Biochemist: An exposed phenylalanine, with an aspartate about one helical turn away, marks this site on molybdopterin adenylyltransferase from Clostridium. The binder is a nanobody, numbered sequentially rather than by an antibody scheme.

Target: MVRVGILVIAKSKEEFMLKEDVHRLKVVKRYLENDGHEIVINKMITRNQKRIEEEMIEMSDVHKVDLILTIGGVDFKQGDVVPEATKNIIHREANCLMQGIVCFCLQISKKSMLNRGVAGIRNNTLIVNFPEDSKLLIFILDFALETILQGIKMIKSNNL

Starting nanobody: EVQLVESGGGLVQPGRSLTLSCAASGFAVRDWMTGWYRQAPGKQRELVAAIQRRVILYADSVKGRFTISRDNAKNSIYLQMNSLRPEDTALYYCAAIERTPFPKAYWGQGTQVTVSS

Predicted complex (target, then binder):
């Protein structure tokens, strides 16, 4: 069991609570809870880099979650700044984890070449950027979760 | 040694049904993401339906008309295509994606589906 923070990047500033954003959050939350994990905090947030950094820091440093999953904001669109926000607050990169996720996505769609997502470690929290494609989101999560959990176990084993 | 062999394509009239089959060897269909893609002439290949463990996904254009299923004992996947339309005319590929850290995709040779009166 791991403690999870979910951060969904809203597609529109003016339509913050879009059905699609709420749906992506619900689907990811349900999947993780069914796999026996606790969703400690979940938020939907606009595409503001400083706000995104602050929320991830709060999840990591205050709530002390084991895992932060970000959803969206990783492509080439204006305001897709989640990778930059993530790089600014992580202490160690986890590049191979992200390469594996992107490689999986590429087998399904060439559009995944436009993914700029990153993964990294802040203190004892693993942070992983997921794309916003709601059709594939759960497939990607189901593919990657076991490896993500192994990584979290390694981080926690500092006390062993 | 991984192989995927599609069958069941053909010429059908609009509104009719067709079942595609894909026999897999070299891996267990239960363990990998498997599914169906299609490519019409002059178009990009697109995902039609996929199944991975307990998750199923359909393209919006086929949702409610197509059903993907899996038979672990026969190591096969199927696509039931109902209410076929001329727009469904394409070469249909069976595909599988490894459940490994750097997954490779495997593709069948494809089976043609033509929907025409």
């Amino acid at each position: 069991m791991v403690r999870v923070g979910i951060l969904v990047i809203a597609k529109s500033k003016e339509e913050f609570m879009l059905k699609e954003d709420v749906h992506r959050l619900k689907v990811v939350k349900r999947y993780l809870e069914n796999d026996g994990h606790e969703i400690v905090i979940n938020k939907m947030i606009t595409r503001n880099q400083k706000r995104i950094e602050e929320e991830m820091i709060e999840m990591s440093d205050v709530h002390k979650v084991d895992l932060i999953l970000t959803i969206g904001g990783v492509d080439f669109k204006q305001g897709d700044v989640v990778p930059e926000a993530t790089k600014n607050i992580i202490h160690r990169e986890a590049n191979c984890l992200m390469q594996g996720i992107v490689c999986f996505c590429l087998q399904i769609s060439k559009k995944s070449m436009l993914n700029r997502g990153v993964a990294g470690i802040r203190n004892n929290t693993l942070i992983v950027n997921f794309p916003e494609d709601s059709k594939l989101l759960i497939f990607i999560l189901d593919f990657a979760l076991e490896t993500i959990l192994q990584g979290i176990k390694m981080i926690k084993s500092n006390n062993l | 040694e991984v192989q995927l062999v599609e069958s069941g394509g053909g010429l059908v009239q609009p509104g009719r049904s067709l079942t595609l089959s894909c026999a897999a060897s070299g891996f267990a269909v239960r363990d990998w993401m498997t599914g169906w893609y299609r490519q019409a002439p002059g178009k990009q290949r697109e995902l039609v339906a996929a199944i991975q463990r307990r998750v199923i996904l359909y393209a919006d254009s086929v949702k409610g008309r197509f059903t993907i299923s899996r038979d672990n004992a026969k190591n096969s996947i199927y696509l039931q295509m109902n209410s076929l339309r001329p727009e469904d005319t394409a070469l249909y590929y069976c595909a599988a994606i490894e459940r490994t850290p750097f997954p490779k995709a495997y593709w069948g040779q494809g089976t043609q589906v033509t929907v025409s009166s």

How do they meet?

Structural biologist: Every structure and binding outcome here is predicted by a model, not measured. The nanobody's M33 in CDR1 and A50, Q52, V55 and L57 in CDR2 surround that phenylalanine, target F139. Its R53 and R99 form salt bridges with the aspartate, D142, while CDR3 lies against the target helix bearing F104 and Q107. This design is our first incumbent, the best so far.

Biochemist: What do I97L and P101H do in CDR3?

Structural biologist: Computed binding goes down. Binder I97 rests against target F104, Q107 and I108, while P101 grazes G100 and F143. The mutant cannot be placed reliably, so its contacts are unknown. Leucine's different branching or the loss of proline's rigidity could be responsible.

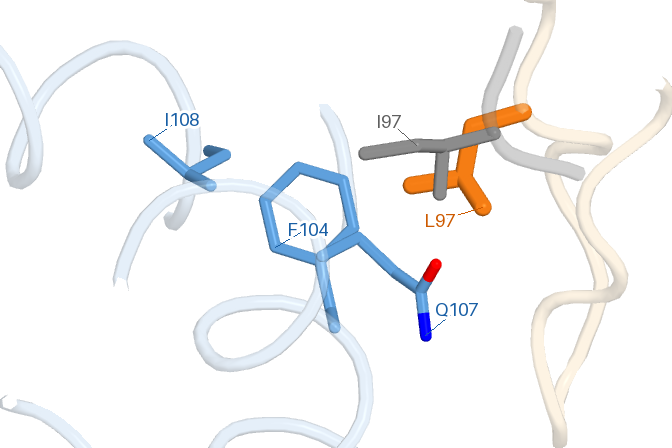
I97L beside target F104, Q107 and I108, with the old side chain gray, the new one orange and target residues blue. Throughout, dashed lines are the polar contacts of just the one model drawn; the description keeps to bonds found in a majority of the models.

Biochemist: How about A50M, P101L and A105T?

Structural biologist: They lower computed binding. Binder A50 sits against target F139, and A105 against Q107, which also hydrogen-bonds to its backbone. Larger side chains may crowd these spots, but there is no dependable pose to check.

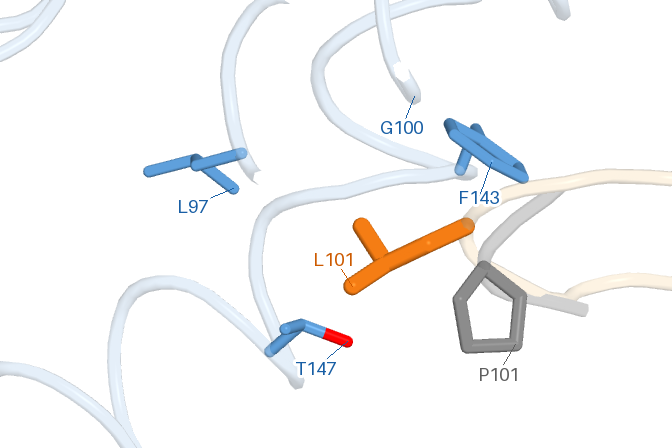
Binder mutation P101L near target L97, G100, F143 and T147.

Biochemist: And L57Y with E98L?

Structural biologist: Computed binding falls. In the incumbent, L57 contacts target K135 and F139, and E98 only brushes F143. Tyrosine may be too broad for leucine's place, though the mutant's placement is uncertain and either mutation could be the cause.

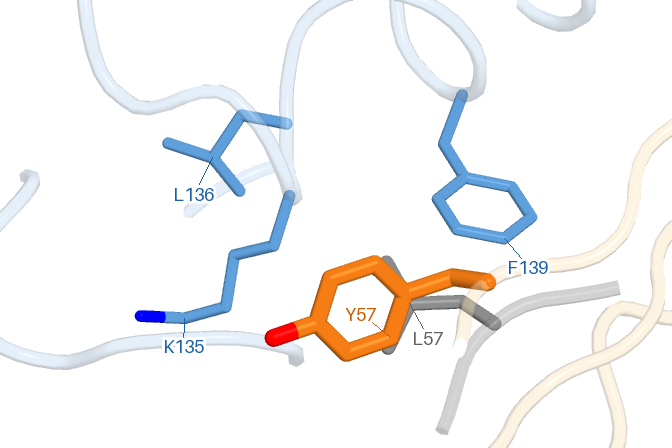
L57Y with target K135, L136 and F139.

Biochemist: What happens with E98F and A105I?

Structural biologist: Computed binding drops. Both add greasy bulk to CDR3, one at the fringe near target F143, the other against Q107. No clear pose emerges; isoleucine might disturb the backbone hydrogen bond that A105 makes to that glutamine.

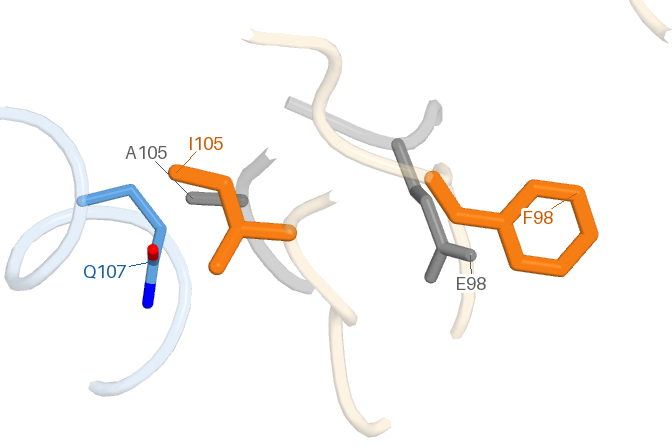
A105I and E98F, shown with target Q107.

Biochemist: Suppose we take A50S, T100Y and A105S?

Structural biologist: That sends computed binding down. Serine adds little size, but its hydroxyl may be costly to bury where the alanines meet target F139 and Q107. Tyrosine also replaces a threonine that merely skims target F143. With the docking unresolved, I cannot separate these effects.

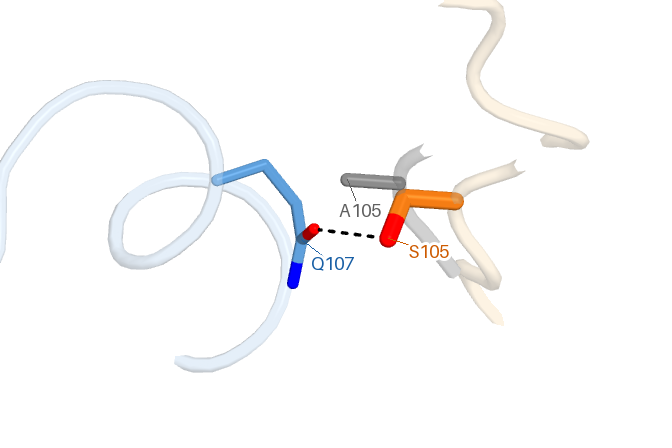
A105S next to target Q107.

Biochemist: What about R99N and P103L?

Structural biologist: Computed binding goes down. Binder R99 holds target D142 through a salt bridge and a hydrogen bond to its backbone, and P103 nestles against C103, F104 and F143. The new contacts are uncertain, but asparagine lacks arginine's charge and reach, and leucine could loosen the loop.

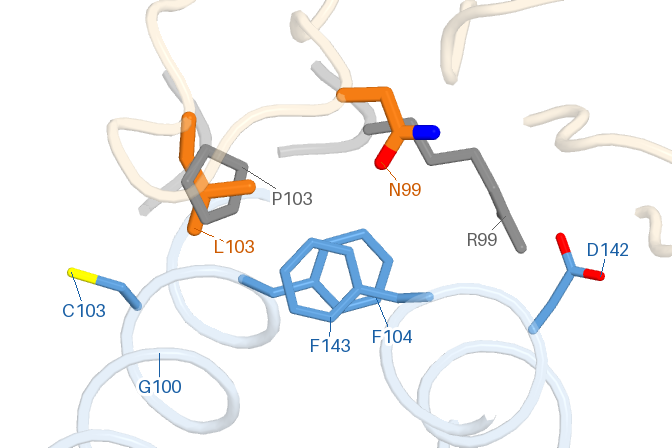
P103L and R99N with target G100, C103, F104, D142 and F143.

Biochemist: In CDR2, how do I51V, Q52N and R53Q fare?

Structural biologist: Computed binding is about level, so the incumbent stays. N52 still touches target F139 and hydrogen-bonds to D142, but loses glutamine's bond to the F139 backbone. The R53 salt bridge disappears, as do I51's faint contact with F139 and I97's with I108. New contacts may compensate: binder Y37 hydrogen-bonds to the backbone of target Q107, and binder R54 leans on target Y31.

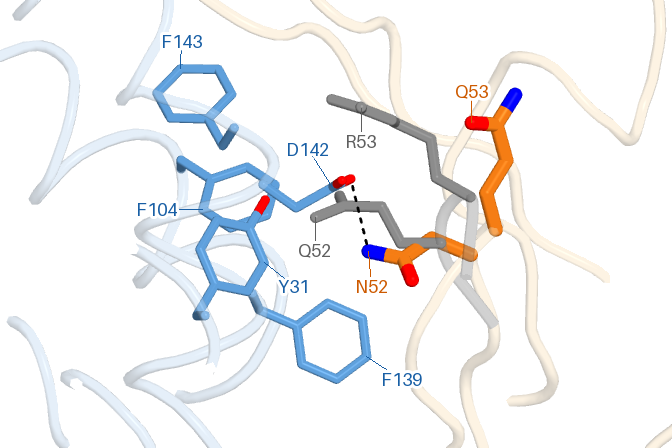
Q52N and R53Q with target Y31, F104, F139, D142 and F143.

Biochemist: And D31R with V55P?

Structural biologist: The pair reduces computed binding. Binder D31, in CDR1, has no lasting target contact, whereas V55 covers target I138 and F139. Proline restricts the backbone and removes an amide hydrogen, which might distort CDR2, although the mutant has no trustworthy pose to show it.

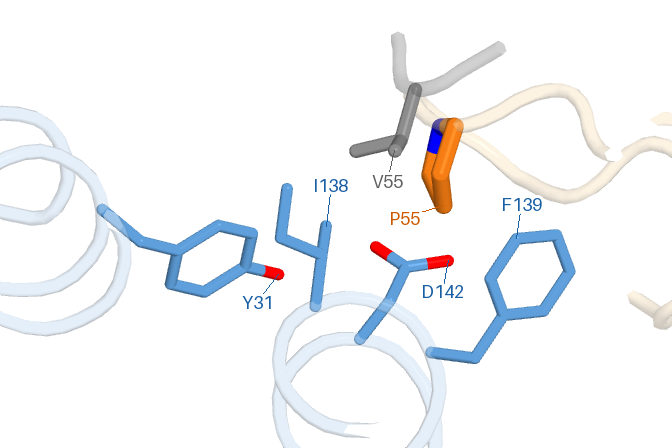
V55P near target Y31, I138, F139 and D142.

Biochemist: What comes of T100Q and P101D?

Structural biologist: Lower computed binding. Both original residues only graze target F143, with P101 also near G100, so lost packing explains little. The mutant's position is unsettled; perhaps the loop changes shape, or aspartate is poorly suited beside an aromatic ring.

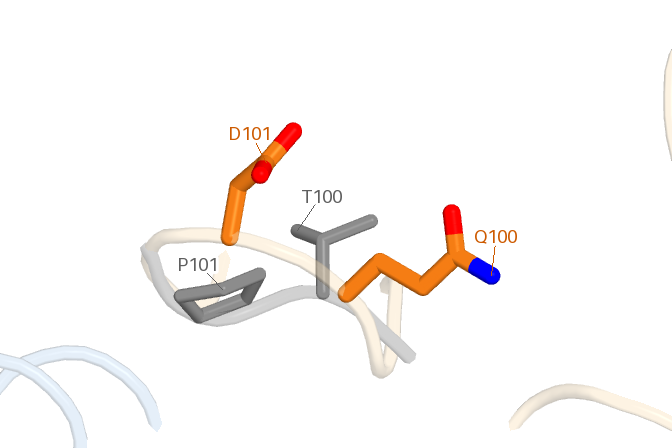
P101D and T100Q, with the mutant laid onto the incumbent's pose.

Biochemist: How about E98D and T100S?

Structural biologist: Computed binding goes up, and this mutant becomes the incumbent. Each mutation trims a carbon while preserving the charge or hydroxyl. D98 gives up glutamate's marginal contact with target F143, and S100 brushes that ring as threonine does. These contacts don't explain the gain.

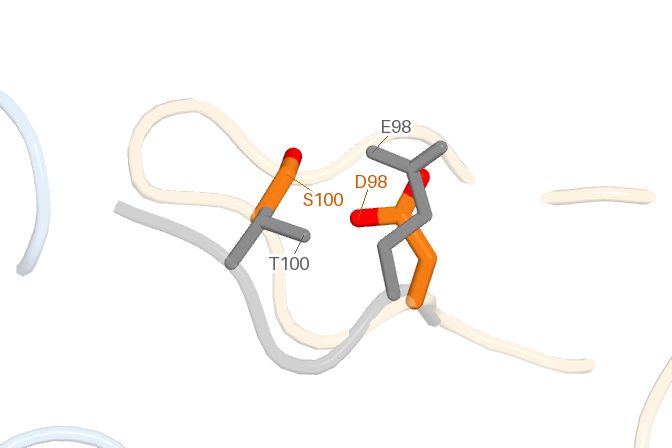
T100S and E98D, with no target residue close enough to draw.

Biochemist: On that background, what do V55P, P101V and F102I do?

Structural biologist: Computed binding falls sharply. The incumbent's V55 meets target I138 and F139, P101 lies at the fringe, and F102 rests on Q99 and C103. Adding a proline to one loop while taking a proline and an aromatic ring from another may reshape both. The model finds no convincing placement.

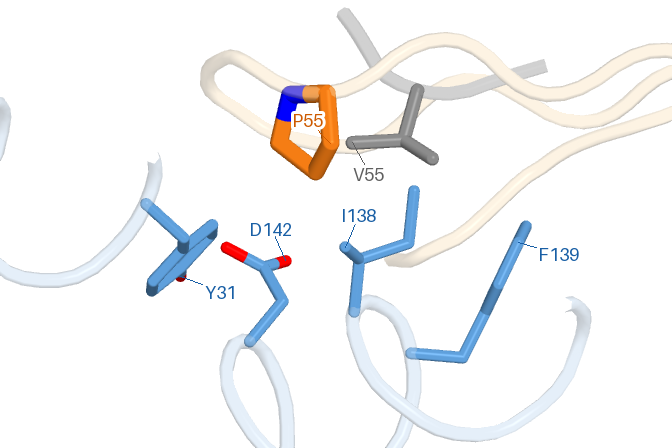
V55P beside target Y31, I138, F139 and D142.

Biochemist: And R53K, I97D and P103Y?

Structural biologist: They bring computed binding far down. Lysine keeps the charge that R53 offers target D142, but aspartate puts a charge where I97 packs against F104 and Q107. Tyrosine may overfill the space of binder P103, whose backbone hydrogen-bonds to Q107 in this incumbent. These are inferences, since the mutant lacks a reliable pose.

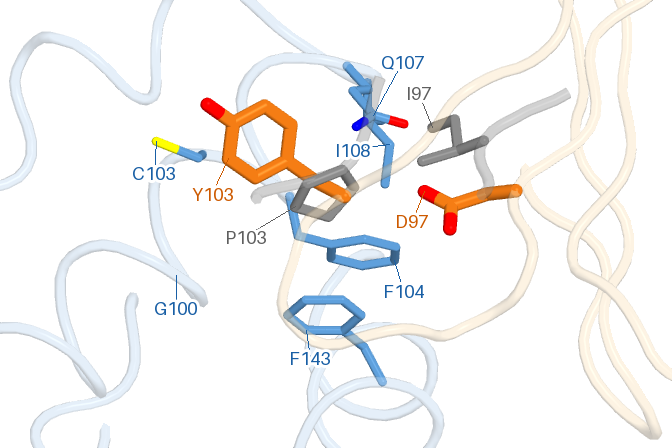
P103Y and I97D with target G100, C103, F104, Q107, I108 and F143.

Biochemist: What if the mutations are I97F, R99V and F102I?

Structural biologist: There is a large drop in computed binding. Valine cannot reproduce R99's salt bridge to target D142. The other mutations stay hydrophobic but change the shapes facing target Q99, C103, F104 and Q107. Any of these could matter, and the resulting contacts are unresolved.

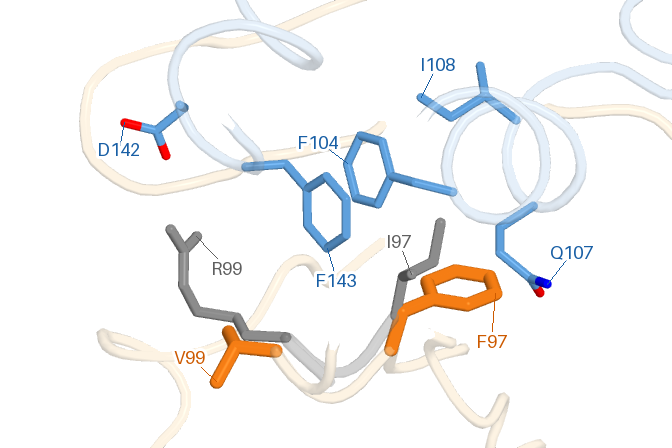
I97F and R99V with target F104, Q107, I108, D142 and F143.

Biochemist: How does I51F with P103S compare?

Structural biologist: Computed binding is much lower. Binder I51 hardly reaches target F139, so a ring there might instead disturb the nanobody's own packing. Serine lacks the rigid, nonpolar ring that P103 presents to target C103, F104 and F143. Where this mutant sits is unclear.

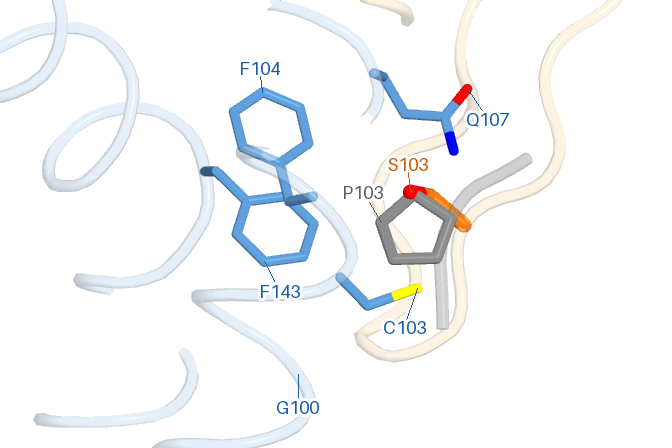
P103S among target G100, C103, F104, Q107 and F143.

Biochemist: What about R30S, T34V and V55L?

Structural biologist: Computed binding rises greatly, making this the incumbent. L55 retains valine's contacts with target I138 and F139 and also reaches D142. Binder Q52 and R53 stop packing against D142 but keep their polar bonds to it. Leucine's extra length may fill this edge better. However, the CDR1 mutations could contribute indirectly, even though neither position steadily touches the target before or after.

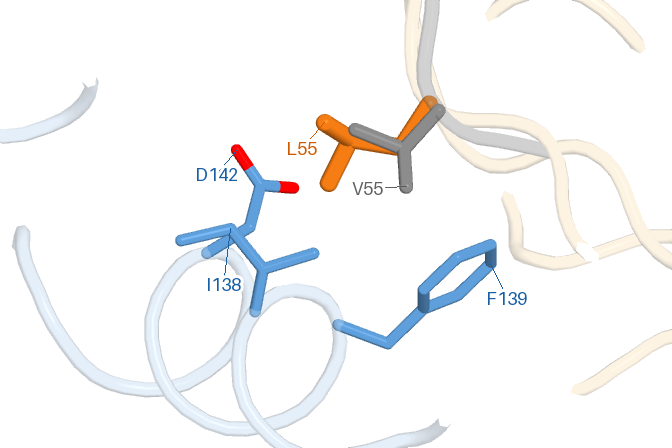
V55L with target I138, F139 and D142.

Biochemist: From there, what do L55P and K104R do?

Structural biologist: Computed binding goes down steeply. P55 touches the same target residues as leucine, and binder R104, like lysine, just grazes Q107. Binder Q52 regains packing against D142 but loses its hydrogen bond to the F139 backbone. Proline may shift CDR2, though its effect isn't isolated.

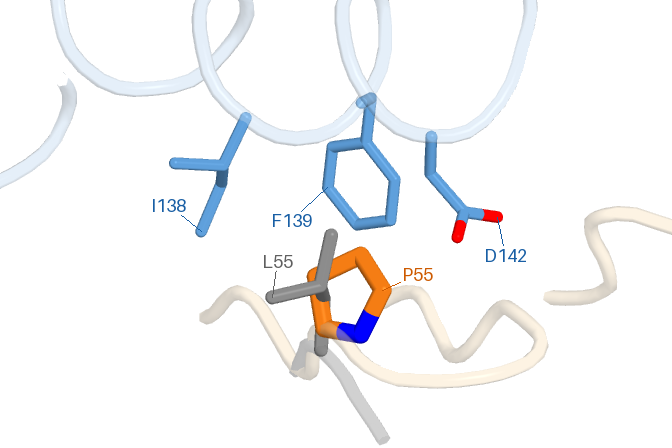
L55P with target I138, F139 and D142.

Biochemist: Which design is best overall?

Structural biologist: The one carrying R30S, T34V, V55L, E98D and T100S. Its computed binding is far above the start's, and its confidently predicted interface includes a salt bridge from framework D60 to target K135.

Its sequence: EVQLVESGGGLVQPGRSLTLSCAASGFAVSDWMVGWYRQAPGKQRELVAAIQRRLILYADSVKGRFTISRDNAKNSIYLQMNSLRPEDTALYYCAAIDRSPFPKAYWGQGTQVTVSS

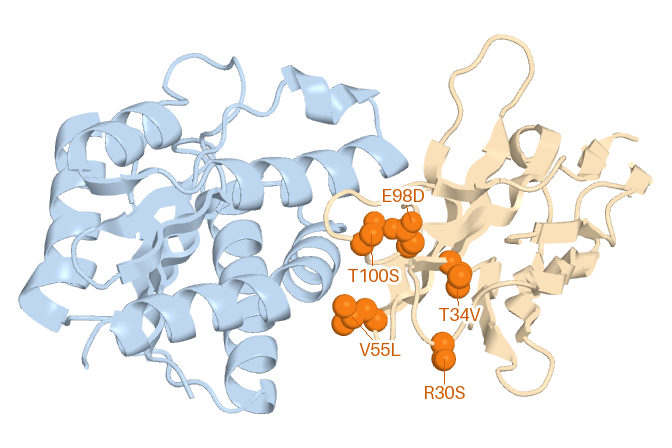
The whole final complex, target pale blue and binder pale orange, with side chains that differ from the start as orange spheres.

Biochemist: So what does this target want from a binder?

Structural biologist: The predictions favor closely fitted nonpolar side chains with polar anchors alongside. Binder M33, A50, L55 and L57 enclose target F139, while I97, F102 and P103 cover the helix from Q99 to I108. Target D142 takes a hydrogen bond from Q52 and salt bridges from R99 and R53, although one mutant loses the R53 bridge at little net cost. Target Q107 bonds to the backbones of P103 and A105.

They also favor keeping alanine at binder positions 50 and 105, and short polar residues at 98 and 100. They argue against proline at 55, charge at 97, and replacing R99, P101 or P103. Because every mutant combines mutations, each single-position preference remains an inference.